# A minibinder against the helical face of an FlxA-like protein

A lone methionine stood out in the binding site of this FlxA-like protein from Oxalobacteraceae. It lay on a helical surface where leucines and isoleucines mingled with glutamines and charged side chains.

Target sequence: MVSSVLSGSARRMELSVSAQDQISMILKSIKGLRKKVVLLQKQLMEETDPQARVLLSKQIQDLQNTIALLERQIAQIEEAERRRAQMRQQAQLDMAAEHKRREQ

The starting design was an 89-residue minibinder: SAEEAAEAQRTFEELLKVVQSIKDTIEAAEAAGALGEEFVEIILELAILIPLALGFDAGGYRRVRRRIRRLGRRVRRFRRRLFRRLRRR

This is the structural model for those sequences.
Amino acid sequence: MVSSVLSGSARRMELSVSAQDQISMILKSIKGLRKKVVLLQKQLMEETDPQARVLLSKQIQDLQNTIALLERQIAQIEEAERRRAQMRQQAQLDMAAEHKRREQ
Amino acid sequence: SAEEAAEAQRTFEELLKVVQSIKDTIEAAEAAGALGEEFVEIILELAILIPLALGFDAGGYRRVRRRIRRLGRRVRRFRRRLFRRLRRR
């Protein structure tokens, strides 16, 4: 769809400052979670107690699931911005067409 | 210190319980078309609390746990509103 190509470029250029700030905050949290995962993975490599290993493995999995949740939210923020930009662009086109009809 | 690490771990474990509650709510939120502004606000508060629970900022862990519990209550209230919407449909 041709509008999809234009919307693709416009979506990146039309991300609001608020959406960019939200995504940046989420990315900082993901970075912190990834660092914690690395630390827990190193701890797991040295752990010999079976119950402690199960706990560490669960904690690692929980952190990775949290990262996936946050990554999904970034994608949803971007999609919402694209939809909002498309609606704004259509309204501008509608207003331009209305103005042109009145001048006739 | 070891005490600070233990407090951070306890606090983060409490936060993970709220994350699970959010994950359990996602299907209902998607079905209700409610992955918009209120859900985004919930995720942003989660994102704020993560560095605090990891000990990146010098805040009292008790204060952070209080905010985590408040977020949990917000998620449960959000879930109840979604459930009411789905029943009406």

All structures and outcomes here were computed, so any statement about binding describes how good the predicted interface looked, with no experiment behind it.

Two binder helices met the target at the start. On helix 1, F12 rested against target L33 and L63, while L16, V19 and I22 lay against target D62, T66 and L69, respectively. Helix 2 ran from I43, beside target L69 and Q73, across target M25, I26 and S29, to L54, beside target G32 and K36. Each round applied one or more swaps to the working design, meaning the best design so far, and was compared with it.

## Helix 2 beside target L33

Round 1 introduced E13W+I50N, and the variant was predicted to bind far worse. On binder helix 1, E13 had only grazed target Q59, whereas I50 on helix 2 had nestled against target S29 and L33. The variant could not be placed on the target with confidence, so its new contacts were unknown. Putting a polar amide against a leucine plausibly spoiled hydrophobic packing, but the bulky tryptophan arrived at the same time and could have shared the blame.

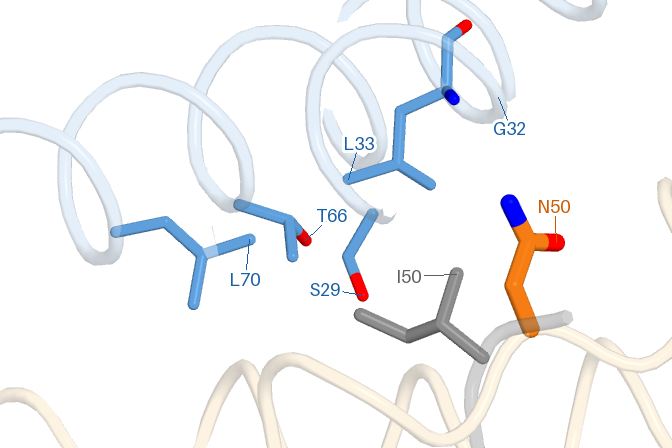
I50N is shown with the variant laid onto the earlier design's pose, the old side chain in gray, the new one in orange, and target S29, G32, L33, T66 and L70 in blue. Only one of the repeated predictions is pictured each time, with dashes for its possible hydrogen bonds; the text goes by what most predictions agree on, which may be fewer bonds.

With Q9V+L54V in round 2, the design became much less likely to bind, by the model. Binder Q9, early in helix 1, had brushed target Q59, and L54 had covered target G32 and K36. No reliable pose emerged for the variant. Glycine leaves a hollow on a helix surface, and valine may have been too short to fill it as leucine did. Valine also favors helices less than either residue it replaced, so both swaps remained suspects.

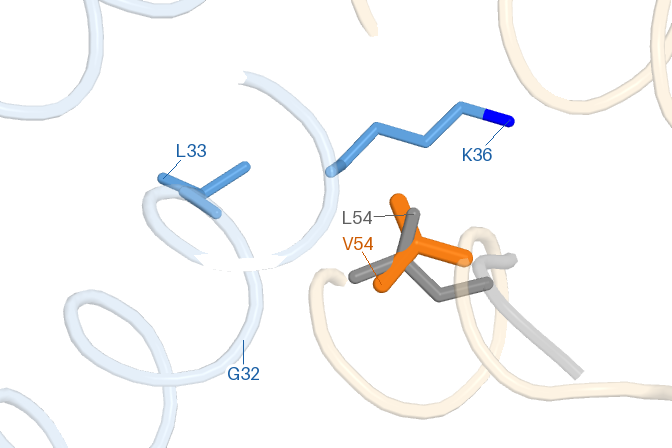
L54V is shown with target G32, L33 and K36, with the variant superimposed on the earlier design's pose.

## The polar edge around target Q73

Round 3 paired L35F+F39M, and the modelled interface deteriorated. Binder L35, in the loop between the two helices, had made slight contact with target Q76, as had F39 on helix 2 with target Q73. The variant's placement was uncertain, and such faint earlier contacts did not explain the loss.

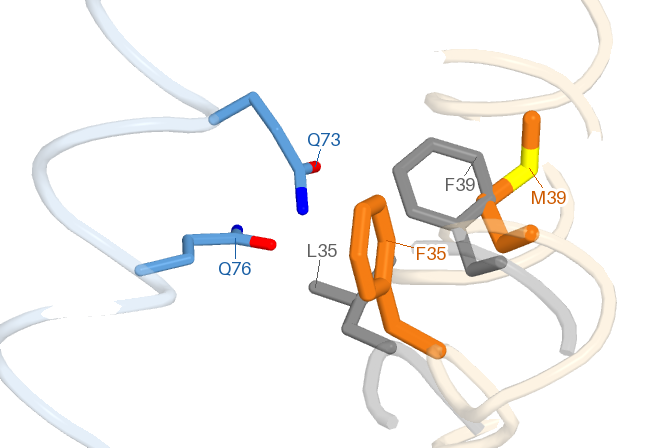
L35F+F39M is shown beside target Q73 and Q76.

F39Y, tried alone in round 4, was predicted to be advantageous. Where the phenylalanine had skimmed target Q73, the tyrosine lightly touched target L69, Q73 and Q76. Keeping the ring and adding a hydroxyl may have suited this border between a leucine and polar glutamines, although no new hydrogen bond appeared. Y39 was carried into the working design.

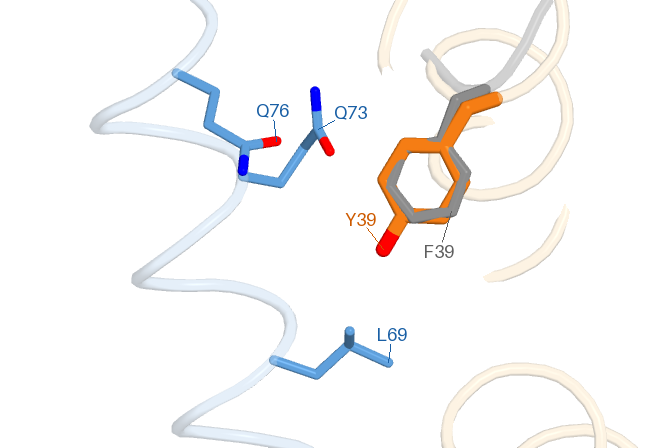
F39Y is shown with target L69, Q73 and Q76.

Round 5 made the swap V40N on helix 2, giving a design predicted to bind better. The valine had made only glancing contact with target Q22 and Q73, and the asparagine formed hydrogen bonds to both. An amide can donate and accept hydrogen bonds, so it probably satisfied glutamines to which valine had offered no polar partner. The working design now held Y39 and N40.

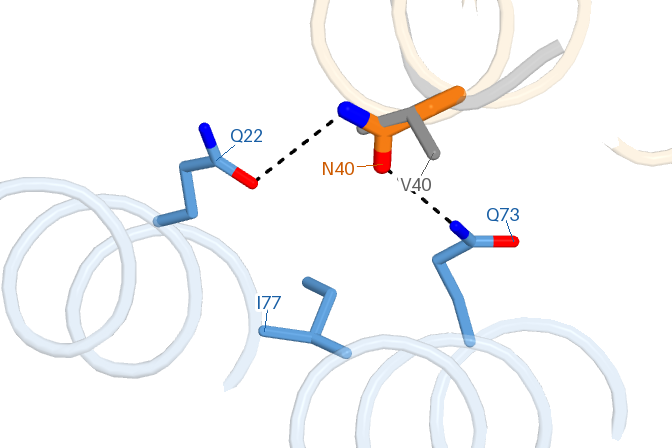
V40N is shown among target Q22, Q73 and I77.

## The middle of both binder helices

In round 6, V19Y on helix 1 was predicted to be severely damaging. The valine had sat against target T66, and the tyrosine spread across target D62, N65 and T66. Elsewhere, binder L16 gained contact with target Q59, but binder N40 lost its hydrogen bond to target Q22. The large ring may have altered how the helices were seated, trading a distant polar interaction for broader local contact. V19 stayed.

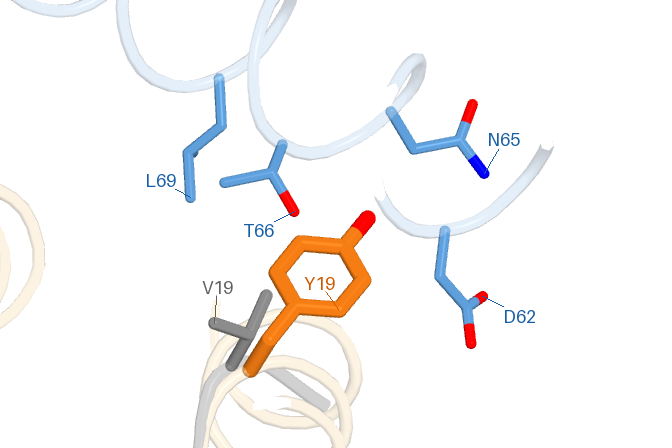
V19Y is shown against target D62, N65, T66 and L69.

Round 7 brought A47F+P51Y to helix 2, and by the model the variant was far less likely to bind. In the working design, A47 lay against target I26 and P51 just reached target S29. With both aromatic rings present, no dependable complex was predicted. Crowding was a reasonable inference, since a helix that approaches closely enough for alanine to pack leaves little spare room, but the effects of the two rings could not be separated.

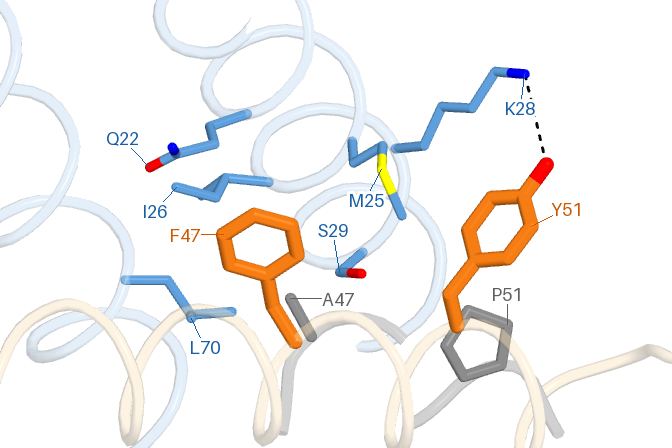
A47F+P51Y is shown with target Q22, M25, I26, K28, S29 and L70.

Round 8 tested A47E by itself, and the modelled interface deteriorated sharply. The alanine's methyl group had fitted against target I26, while the glutamate variant found no convincing pose. Glutamate is both longer and charged, and burying it beside an isoleucine would be costly on either ground. Together with the previous round, this suggested that binder position 47 needed to stay small.

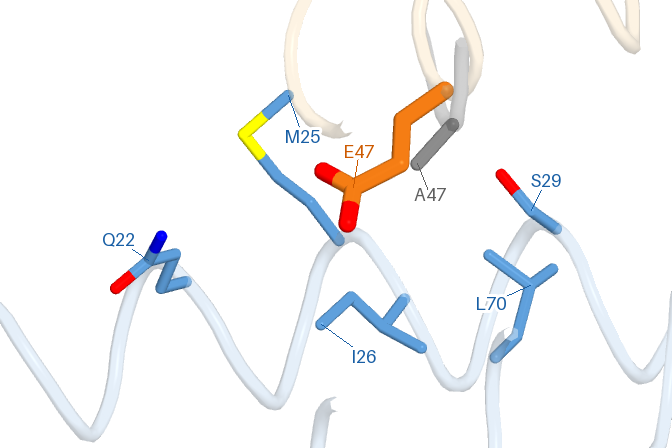
A47E is shown with target Q22, M25, I26, S29 and L70.

## Along helix 1 and the loop

The round 9 variant, Q9Y+L35I, was predicted to bind worse. Binder Q9 had grazed target Q59, and the tyrosine added only a faint touch on target L55. In the loop, L35 had brushed target R72 and Q76, but the isoleucine kept no consistent contact. The binder's own I26, on helix 1, also lost its packing against target L69. A branch nearer the backbone might have reshaped the loop and disturbed that neighboring helix, though neither swap was tested alone.

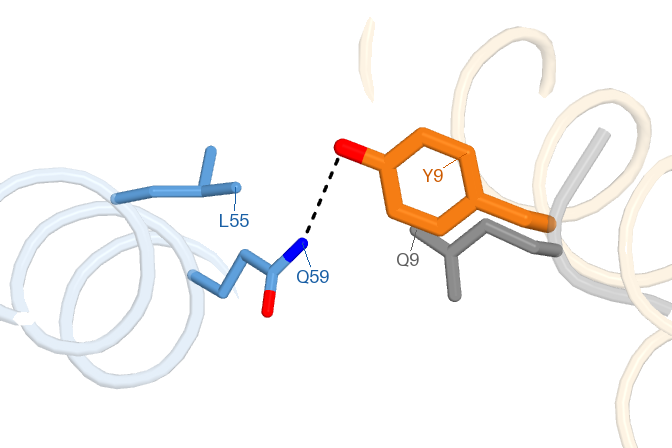
Q9Y is shown near target L55 and Q59.

L16Y in round 10 left the design less likely to bind, by the model. The tyrosine kept the leucine's contact with target D62 and added a hydrogen bond to target N65, while binder I26 gained packing against target R72. These apparent gains did not account for the result. A new hydrogen bond need not pay for itself, because both partners must give up bonds to water to make it.

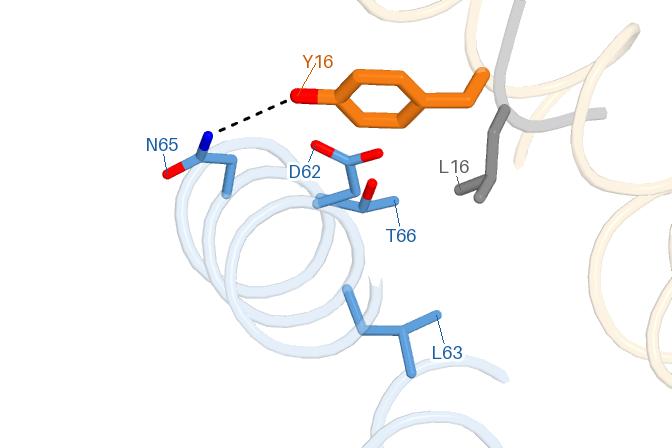
L16Y is shown with target D62, L63, N65 and T66.

Round 11 tried I22V, a swap predicted to be damaging. In the working design I22 touched target L69 only lightly, and the valine did the same. The visible difference lay on helix 2, where binder N40 again lost its hydrogen bond to target Q22. Removing a single carbon may have changed how the binder helices supported each other, so the isoleucine could have mattered more than its direct contact suggested.

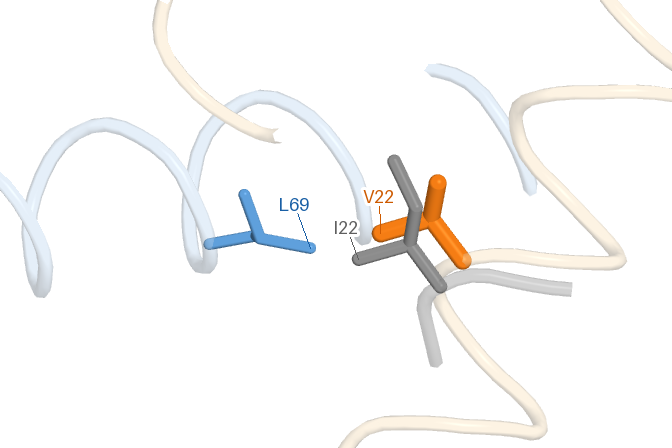
I22V is shown next to target L69.

In round 12, F12W was predicted to be tolerated, with about the same outcome as the working design. Binder F12 had by then settled against target K36 and L63, and the tryptophan lay against target L33 and L63. One aromatic packing arrangement seemed to substitute for another without a net gain, and F12 was retained.

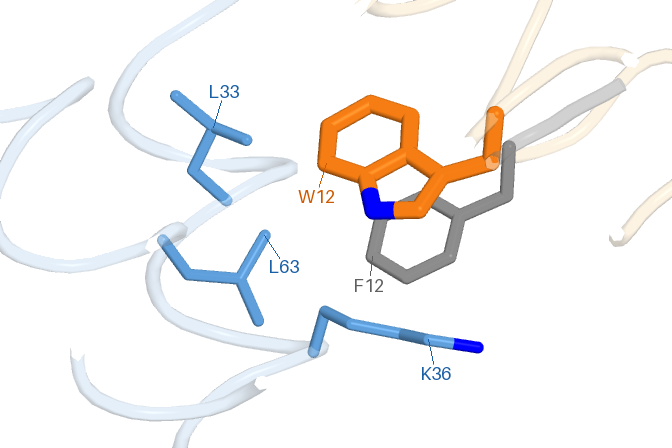
F12W is shown with target L33, K36 and L63.

Round 13 put F12D at the same position, and the quality of the modelled interface was essentially unchanged. The aspartate gave up the ring's packing against target K36 and L63 and formed a salt bridge with that lysine. Lysine offers both a hydrocarbon stem and a charged tip, which may explain why such different partners served about equally. The working design still kept F12.

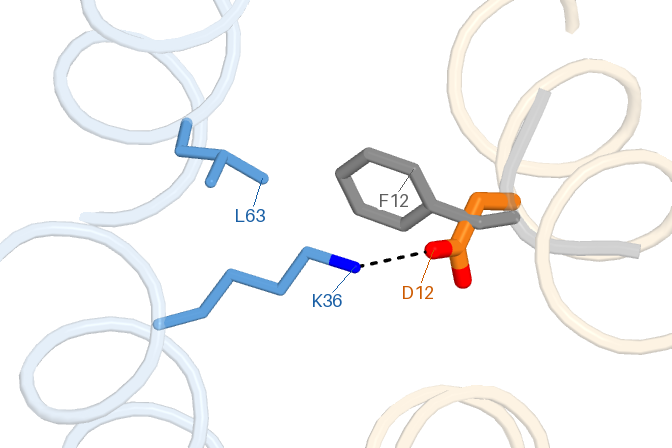
F12D is shown with target K36 and L63.

The binder swap I26D, in round 14, gave a variant predicted to bind much worse. The isoleucine had leaned on target L69, but the aspartate held no stable contact and the binder shifted. The salt bridge from binder E30 to target R72 disappeared, along with the hydrogen bond from binder N40 to target Q22 and the packing of binder I43 on target L69. A short carboxylate probably could not replace the isoleucine's nonpolar surface, and aspartate's weak preference for helices may have added to the disruption.

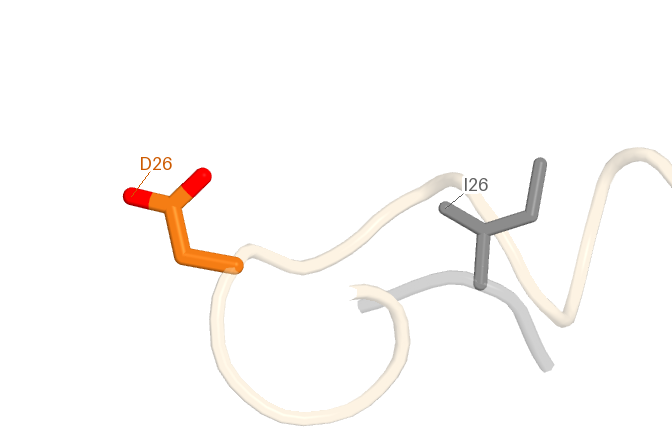
Binder I26D is shown with the old binder laid onto the new pose, and no target residue lies close enough to be drawn.

After Q9M in round 15, the design was about as likely to bind as before, by the model. Methionine, like glutamine, only skimmed target Q59. This peripheral position appeared indifferent to the polarity of a flexible side chain of similar length, and Q9 remained.

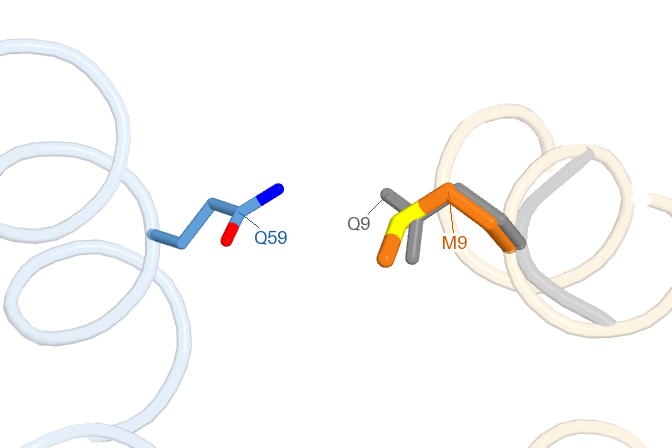
Q9M is shown beside target Q59.

## The flanks of the interface

Round 16 combined the binder swaps I26R+P51L, and the modelled interface improved. On helix 1, position 26 exchanged its contact with target L69 for packing along target R72 and a hydrogen bond to target Q73. This brought two positive charges close together, a cost that the arginine's long stem and hydrogen bonding may have offset. On helix 2, the proline had scarcely reached target S29, whereas the leucine lay against target K28 and S29. Replacing proline also restores a backbone hydrogen bond donor, which could have steadied the helix. Both swaps entered the working design, and neither could be credited separately.

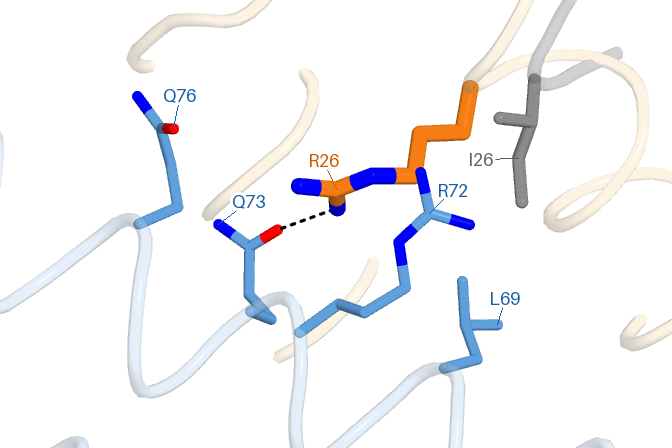
Binder I26R is shown with target L69, R72, Q73 and Q76.

Round 17 applied F12N+R26W, a pair predicted to be strongly damaging. Binder F12 had rested on target K36 and L63, and R26 had engaged target R72 and Q73. The variant adopted a different pose, in which W26 had no lasting contact and N12 formed a hydrogen bond to target Q73, far from the phenylalanine's former partners. Changing two widely spaced contacts on helix 1 may have removed what held it in register, though the share of each swap was unknown. Neither was kept.

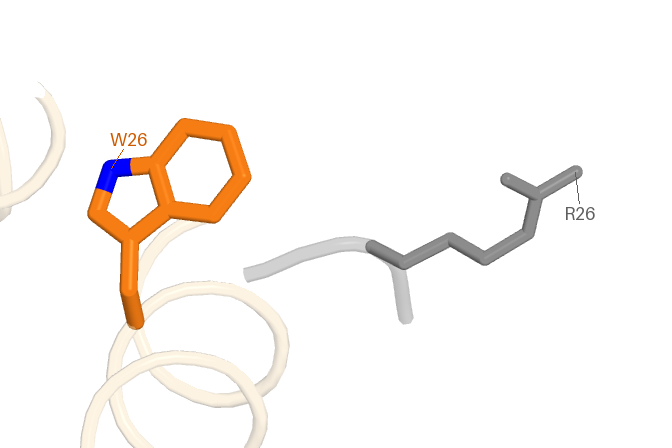
R26W is shown with the old binder superimposed on the new pose, with no target residue near enough to be drawn.

## The whole interface

The best design overall came from round 16 and carried I26R+F39Y+V40N+P51L. It was predicted to bind far better than the starting design, and its interface was modelled with confidence.

Final sequence: SAEEAAEAQRTFEELLKVVQSIKDTREAAEAAGALGEEYNEIILELAILILLALGFDAGGYRRVRRRIRRLGRRVRRFRRRLFRRLRRR

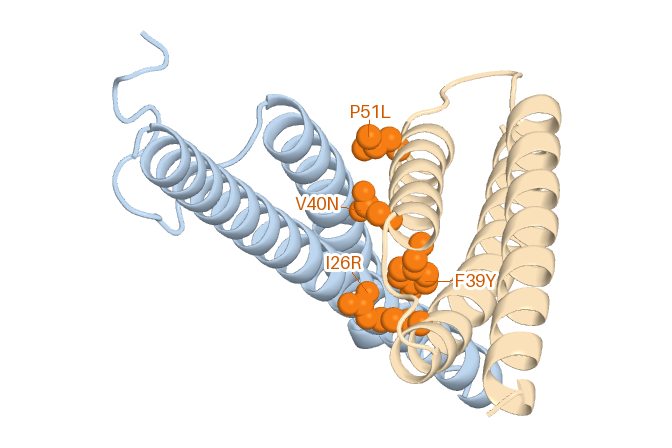
The whole final complex is shown with the target in pale blue, the binder in pale orange, and the side chains changed by I26R+F39Y+V40N+P51L as orange spheres.

The predictions favored a closely fitted nonpolar stripe on binder helix 2. L44, A47 and I48 gathered around target M25, with the backbone of A47 hydrogen bonded to target S29. Binder I50, L51 and L54 continued the stripe over target K28, S29, G32, L33 and K36, while binder I43 met target L69 and Q73. Alanine was preferred at position 47. The case for large aliphatic residues at 50, 51 and 54 rested on paired swaps, and positions 43, 44 and 48 were never varied.

At the glutamine-rich edge, the model preferred side chains with polar groups. The clearest evidence supported binder Y39 against target Q73 and binder N40 bridging target Q22 and Q73. Nearby, binder R26 also bonded to target Q73, and binder E30 paired with target R72. Along the rest of helix 1, the predictions favored leucine at 16, valine at 19 and isoleucine at 22, while position 12 accepted either an aromatic ring or an aspartate paired with target K36.

The binder changes to avoid, by these predictions, were tyrosine at 16 or 19, a shorter side chain at 22, aspartate at 26, and glutamate or probably any bulky residue at 47. Extra local contact was not enough by itself, and the favored designs kept the nonpolar stripe seated and the hydrogen bonds to the target's glutamines intact.